Engineer: The nanobody covers a patch of helices, strands and loops on an ABM domain-containing protein from Gammaproteobacteria.

The target sequence is: MGKESIQLVVDFDIHELDTFLSVAQACSDYVASNEAGTLNYDWYIAPDKKSGKLLETYENQQALETHLLGPVFTEIGPQFKKSIRWQAFQSFGELPPLFHELLGAIPNENWPTAAIKLRG

The starting nanobody is: QVQLVESGGGLVQAGGSLRLSCAVSGRTFSDYDFGWFRQAPGKEREFVAGIYANGGNTYVADSAKGRFTISRDNAKNSVYLQMDSLKPEDTALYYCAAYDSRSAFYVNLPPNYDYWGQGTQVTVSS

Structure prediction before any mutation:
């Protein structure tokens, strides 16, 4: 399993703001309370409130796998319904095989290896 | 809106094969992820196999791995489940289901699915 941090930037469109905010808050509350290895999990929305970005940082592959198998995806995420539409994500760091098994149709651009790192 | 109609179920002896079909109408077929689920009497609906819109990647439940194959045909707007080496425990009502591939992630989670067929019965005699 990789030992380097993994970063994700997830793009989405917002179709029903109130539902999106409620479910996104529930996801964040769960992560804050239960996922010590999720170092960043911040939702940003554009000024017109019709699109957004989710910025995620995991301390390693195991932290990302914990998130992928946890309630955010298995219980809370389905509550988004049609309030958002996922557009794409970019990922930085080596993704675990489980990632590709579980996340199918959303376009993904992976940058697995840093050429130059500030600390290491 | 999307409509799903399953066919191909029936009675088969253990060890036999069946091919289930799911005809899809209403919206652009290529935008959807599809799943086959099954429900035996008194049990909760369980995931059998799923197929993603992007690239046609598949995910098959452990109980069906090596025996069942899911496929899709964009030209015929149809999804298929080839079931080989059938066992009595495969007896169930089999459902085809769909969701917009950009609205959810995991093909194996029933709450992600917006559209469900009425089901086709598969009965495997011992």
């Amino acid at each position: 399993m990789g030992k380097e941090s993994i970063q994700l930037v997830v793009d989405f469109d917002i179709h029903e703001l109130d539902t999106f905010l409620s479910v996104a808050q529930a996801c964040s509350d769960y992560v804050a309370s239960n996922e010590a290895g999720t170092l960043n999990y911040d939702w940003y929305i554009a000024p017109d409130k019709k699109s957004g970005k989710l910025l995620e940082t995991y301390e390693n592959q195991q932290a990302l796998e914990t998130h992928l198998l946890g309630p955010v995806f298995t219980e809370i995420g389905p509550q988004f319904k049609k309030s958002i539409r996922w557009q794409a994500f970019q990922s930085f760091g080596e993704l675990p095989p489980l990632f590709h098994e579980l996340l199918g149709a959303i376009p993904n651009e992976n940058w697995p290896t840093a050429a130059i790192k500030l600390r290491g | 809106q999307v409509q799903l109609v399953e066919s191909g179920g029936g009675l088969v002896q253990a060890g036999g094969s069946l091919r289930l079909s799911c005809a899809v109408s209403g919206r652009t077929f290529s935008d959807y992820d599809f799943g086959w689920f099954r429900q035996a009497p008194g049990k909760e609906r369980e995931f059998v196999a799923g197929i993603y819109a992007n690239g046609g990647n598949t995910y098959v439940a452990d109980s069906a791995k090596g025996r069942f194959t899911i496929s899709r045909d964009n030209a015929k707007n149809s999804v298929y489940l080839q079931m080989d080496s059938l066992k009595p425990e495969d007896t169930a009502l089999y459902y085809c289901a769909a969701y917009d591939s950009r609205s959810a992630f995991y093909v194996n989670l029933p709450p992600n699915y917006d559209y469900w067929g009425q089901g086709t019965q598969v009965t495997v005699s011992s």

What does that patch offer?

Analyst: The target presents a hydrophobic area around Phe73, Trp86, Leu102, Leu103 and Ile106, bordered by positively charged Lys81, Lys82 and Arg85. The nanobody meets it mainly through CDR3, with help from CDR2. All structures and outcomes here are computational predictions, not assay results. Numbering is sequential along each chain, not an antibody scheme.

Engineer: How do the nanobody substitutions D33N, Y99F and R102Q change affinity?

Analyst: They are predicted to raise it. In CDR3, Arg102 sits against target Arg85, like charge beside like. Neutral Gln102 hydrogen-bonds to that arginine while keeping the bonds to target Gln87 and the Trp86 backbone. Positions 33 and 99 have little or no contact, so relieved repulsion is a plausible explanation, though not an isolated one. This variant becomes the parent sequence.

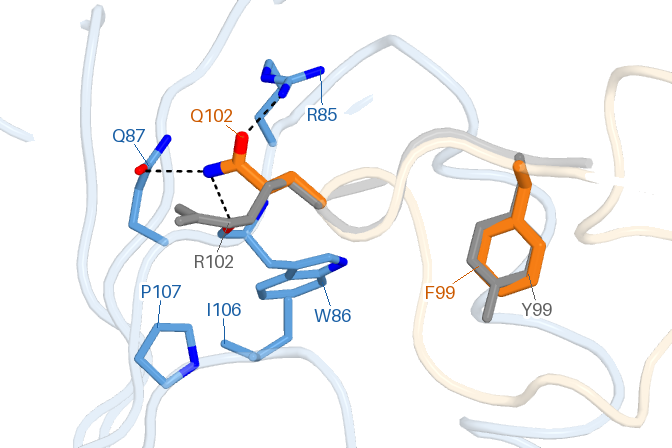
R102Q and Y99F are shown with target Arg85, Trp86 and Gln87, with old side chains gray, new ones orange and target residues blue. Throughout, dashed lines are the polar contacts of just the one model drawn; the description keeps to bonds found in a majority of the models.

Engineer: What's the binding verdict on L109M, P111M and D114E, all in CDR3?

Analyst: Unfavorable, with much weaker binding predicted. Met109 still rests on target Thr74, but Met111 gives up proline's contact with target Pro78, and Glu114 drops aspartate's salt bridge to target Lys82. Although nanobody Asp100 picks up that lysine, Gln102 loses several hydrogen bonds, suggesting a wider disturbance of the loop.

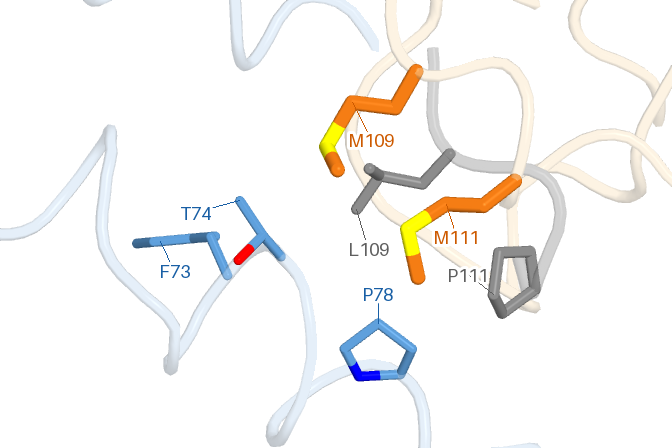
L109M and P111M are shown with target Phe73, Thr74 and Pro78.

Engineer: Consider S101N, S103Q and Y113R. Do they raise, lower or preserve binding?

Analyst: They lower it sharply in the prediction. In the parent sequence, these CDR3 serines only graze the target and Tyr113 makes no lasting contact. The variant has no reliable bound arrangement, so there are no new contacts to explain the loss.

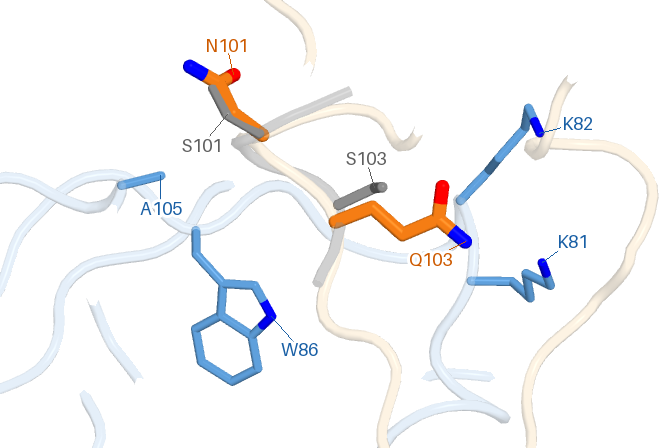
S101N and S103Q, laid onto the parent sequence's pose, are shown with target Lys81, Lys82, Trp86 and Ala105.

Engineer: Does the S103V variant hold on more tightly?

Analyst: Seemingly not; its modelled grip loosens. Serine brushes target Lys81 and Trp86, whereas valine presses against Lys81 and Lys82. A branched, nonpolar group may suit this charged rim poorly, despite the added contact.

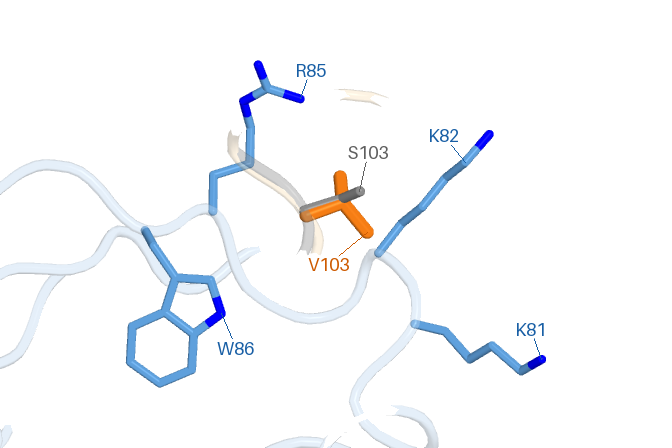
S103V is shown with target Lys81, Lys82, Arg85 and Trp86.

Engineer: Pick the word for Y52N, in CDR2: stronger or weaker binding?

Analyst: Weaker, as computed. Tyrosine hydrogen-bonds to the backbone of target Glu101 and Leu102 and lies against Gly104 and Ala105. Asparagine keeps only the Ala105 contact, probably because it is too short to reach that backbone.

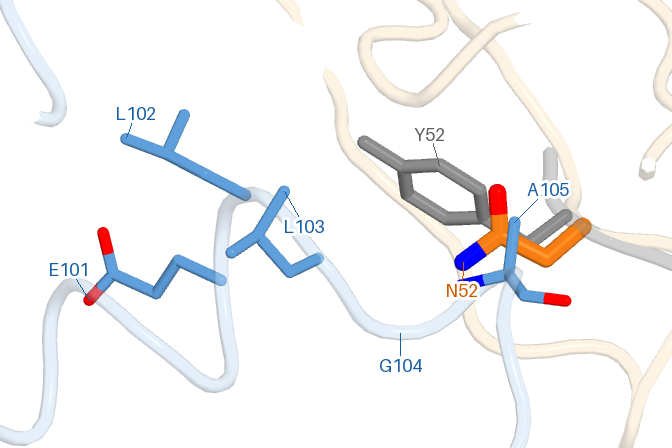
Y52N is shown with target Glu101, Leu102, Gly104 and Ala105.

Engineer: Is binding better after N108H, or not?

Analyst: Better, yes, by prediction. Asparagine at this CDR3 position has no persistent partner, while histidine just reaches target Leu102. Its ring may help cover the leucine, though so light a touch explains little. His108 joins the parent sequence.

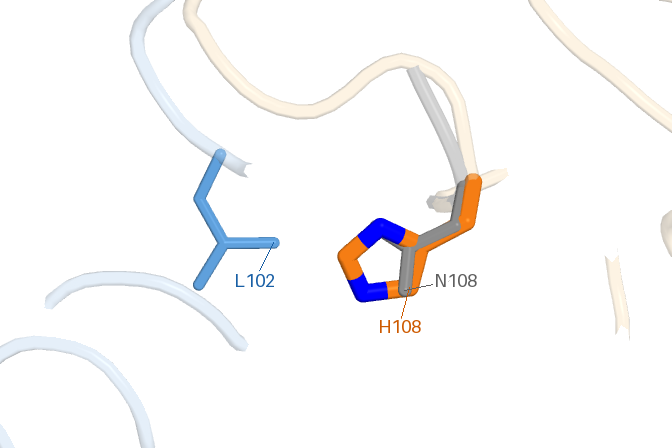
N108H is shown with target Leu102.

Engineer: How do D100M, P111L and D114W affect affinity?

Analyst: They are expected to lower it greatly. The two CDR3 aspartates form salt bridges, Asp100 with target Arg85 and Asp114 with target Lys82, and both disappear. Leu111 lies against target Pro78 and Trp114 against Lys82, but nonpolar contact probably cannot replace charge pairing. Nanobody Tyr52 also loses its bonds to the target backbone.

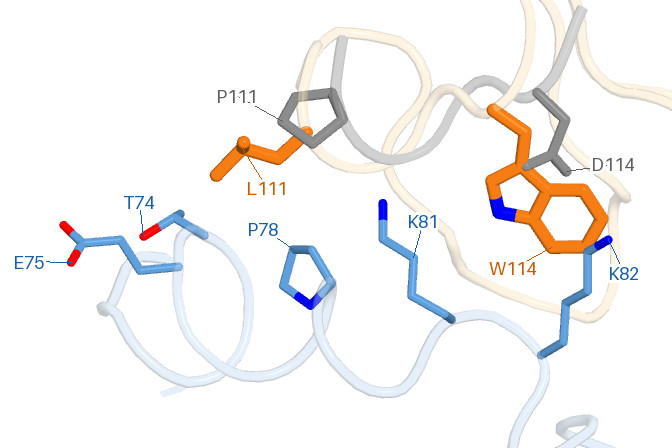
D114W and P111L are shown with target Thr74, Pro78, Lys81 and Lys82.

Engineer: What's the verdict on Q102R, H108N and P110A?

Analyst: Unfavorable: weaker predicted binding. Two earlier substitutions are undone. Arg102 still bonds to target Trp86 and Gln87 but lacks glutamine's hydrogen bond to Arg85, and Asn108 no longer reaches target Leu102. Position 110 stays out of contact, while nanobody Asp114 switches from target Lys82 to Lys81. The result fits the earlier gains without apportioning the loss.

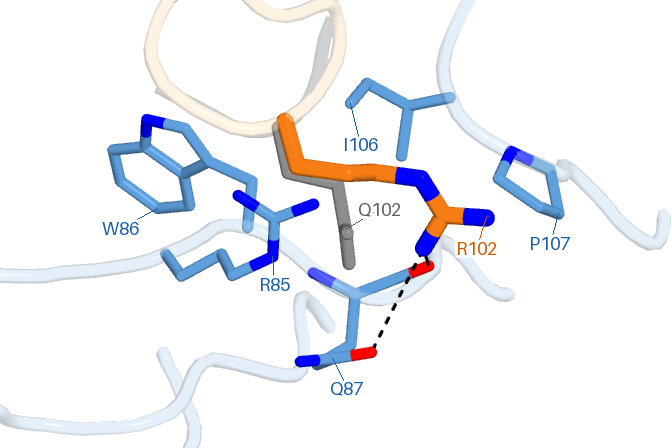
Q102R is shown with target Arg85, Trp86, Gln87 and Pro107.

Engineer: Consider S101T, Q102N and F105W. Is binding raised, lowered or preserved?

Analyst: Lowered, according to the model. Nanobody Phe105 nestles among target Phe73, Trp86, Phe89, Leu103 and Ile106; tryptophan keeps those neighbors and reaches Val10. Asn102 loses the bond to target Gln87, and Thr101 loses serine's faint contacts. The shorter amide or a crowded pocket could be responsible.

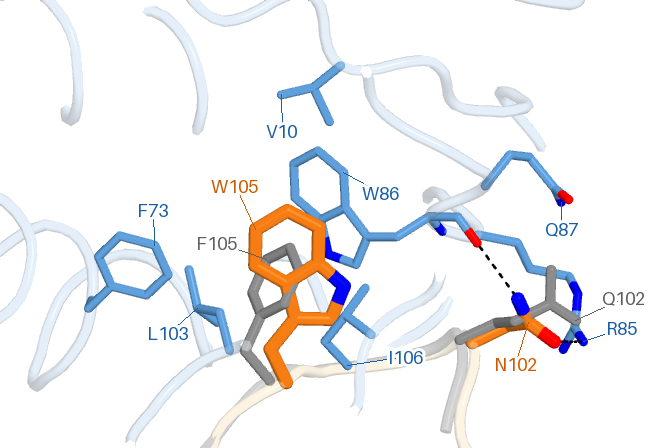
F105W and Q102N are shown with target Val10, Phe73, Arg85, Trp86, Gln87 and Leu103.

Engineer: Does the S101A variant grip more tightly?

Analyst: Seemingly not; its predicted grip stays similar. Alanine skims target Ala105 and Ile106 just as serine does, so the hydroxyl appears dispensable. Nanobody Asn54 gains a bond to the backbone of target Gly104 without evident benefit, and the parent sequence keeps Ser101.

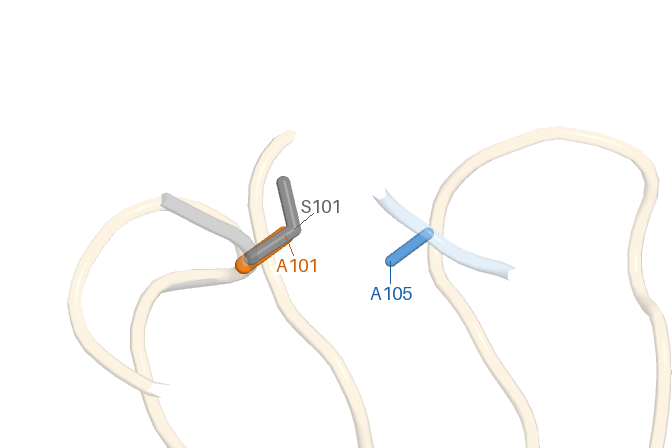
S101A is shown with target Ala105.

Engineer: Stronger or weaker with A53S, G56V and L109V?

Analyst: Stronger, the prediction says. In CDR2, Ser53 loses alanine's slight contact with target Ala105 and position 56 remains out of contact, but neighboring Asn57 now settles against Ala105. In CDR3, valine meets target Thr74 as leucine does. Nanobody Tyr52 loses its contacts with target Glu101 and Gly104, and Asp114 its salt bridge, so the contacts don't readily explain the gain. All three substitutions enter the parent sequence.

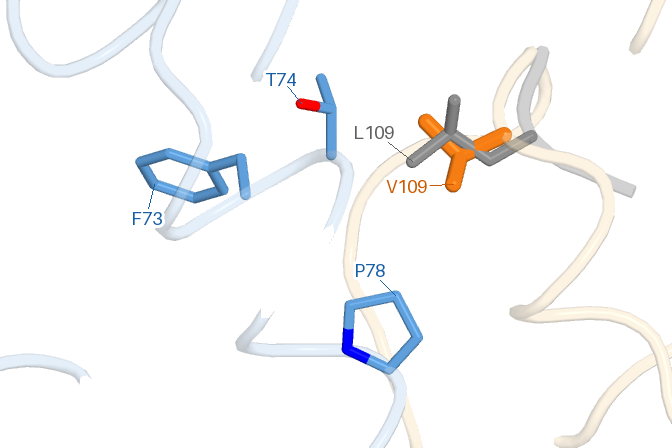
L109V is shown with target Phe73, Thr74 and Pro78.

Engineer: Is binding better after Y106R?

Analyst: No, it is predicted to be far worse. This CDR3 tyrosine bonds to the backbone of target Leu68 and lies against Phe73, Leu102 and Leu103. Arginine keeps that bond and adds one to the Leu102 backbone, but loses Leu103. Nanobody Tyr52 gains contacts, while Asn57 and Tyr59 lose some and Asp100 loses its salt bridge. A charge in place of an aromatic ring likely suits this hydrophobic area badly.

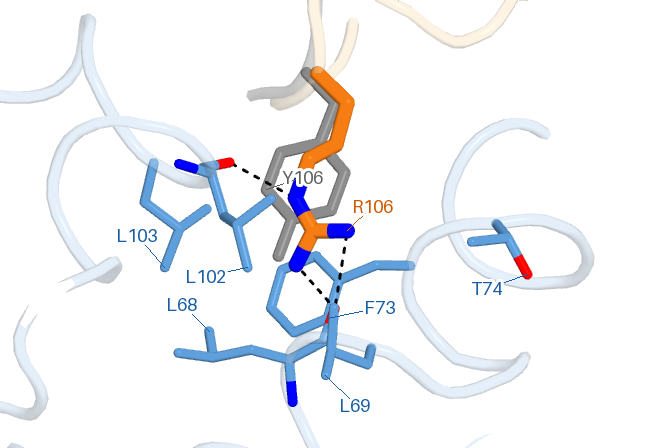
Y106R is shown with target Leu68, Phe73, Leu102 and Leu103.

Engineer: What do S103T, Y106V and V109E do to affinity?

Analyst: Probably lower it steeply; the model finds no trustworthy way for this variant to sit on the target. It removes the tyrosine ring, puts a charge where valine meets target Thr74, and adds branching at position 103. Any of these could contribute.

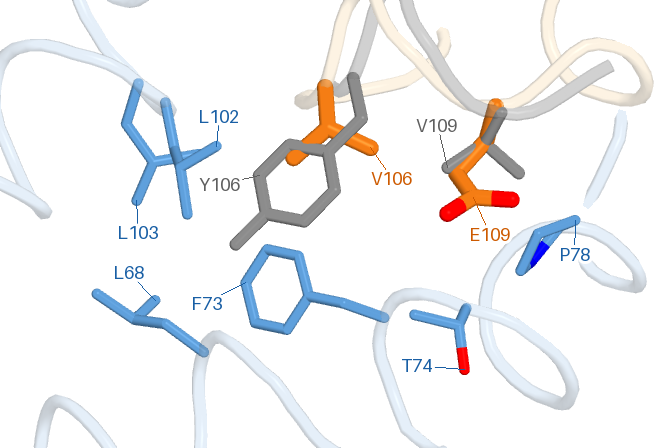
Y106V and V109E are shown with target Leu68, Phe73, Thr74, Leu102 and Leu103.

Engineer: And the verdict on Y52M, Q102Y and H108M?

Analyst: Unfavorable, with weaker binding expected. Both methionines rest on target Leu102, but Met52 cannot make tyrosine's bond to its backbone. Tyr102 retains its contact with target Arg85 and the backbone pairing with Trp86, yet lacks glutamine's bonds to Arg85 and Gln87. The added nonpolar contact apparently fails to make up for those hydrogen bonds.

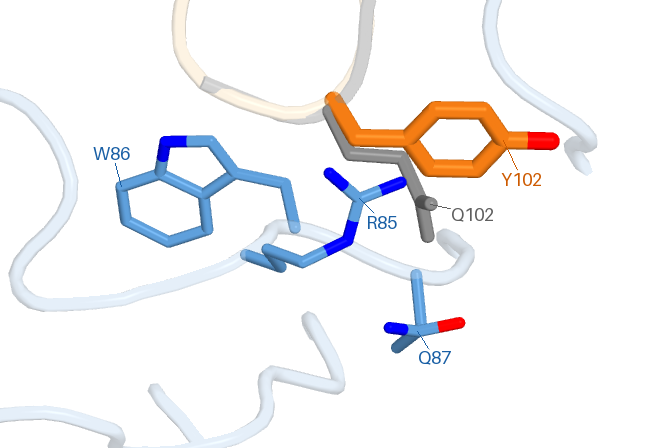
Q102Y is shown with target Arg85, Trp86 and Gln87.

Engineer: Consider Y52I, Y59N and D100N. Do they raise, lower or preserve binding?

Analyst: They lower computed binding substantially. In CDR2, Ile52 keeps target Ala105 but loses the bond to the Leu102 backbone, and Asn59 trades tyrosine's contact with target Glu101 and Leu102 for a hydrogen bond to Glu101. Neutral Asn100 no longer engages target Arg85. The losses may compound one another.

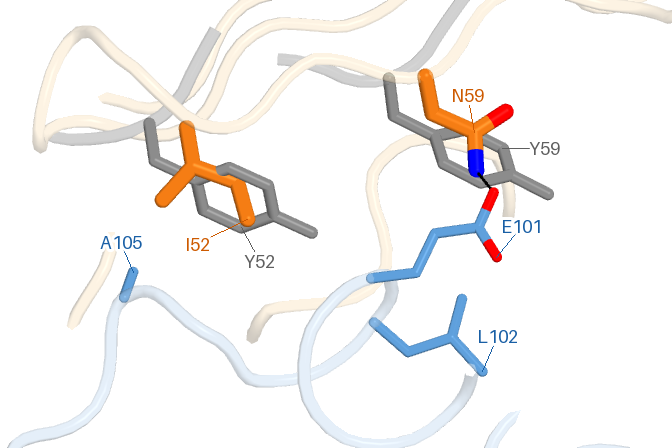
Y52I and Y59N are shown with target Glu101, Leu102 and Ala105.

Engineer: Which design comes out best overall?

Analyst: The one carrying D33N, A53S, G56V, Y99F, R102Q, N108H and L109V. It is predicted to bind far better than the starting nanobody, with a confidently modelled interface.

Its sequence is: QVQLVESGGGLVQAGGSLRLSCAVSGRTFSDYNFGWFRQAPGKEREFVAGIYSNGVNTYVADSAKGRFTISRDNAKNSVYLQMDSLKPEDTALYYCAAFDSQSAFYVHVPPNYDYWGQGTQVTVSS

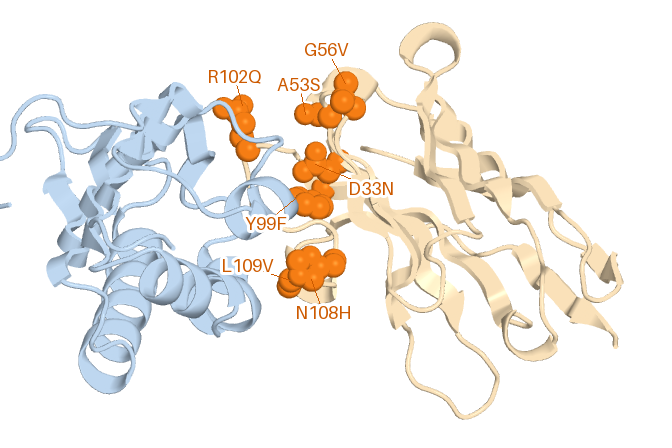
The whole final complex shows the target in pale blue, the nanobody in pale orange and side chains that differ from the start as orange spheres.

Engineer: So what does this target want from a binder?

Analyst: The predictions favor aromatic rings on its hydrophobic area: nanobody Phe105 near target Trp86, and Tyr106 across Phe73, Leu102 and Leu103. At target Arg85, they favor an acid at nanobody position 100 and glutamine at 102, which also bonds to Trp86 and Gln87. In CDR2, Tyr52 reaches the backbone of target Leu102, and Tyr59 lies against that residue, which nanobody His108 also brushes. Nanobody Val109 and Pro111 provide compact contacts with target Thr74 and Pro78, while small side chains suit positions 101 and 103.

Single substitutions argue against arginine at nanobody position 106, asparagine at 52 and valine at 103. Combined ones suggest, less firmly, avoiding a positive charge at 102, loss of the acid at 100, and added bulk at the expense of hydrogen bonds or salt bridges.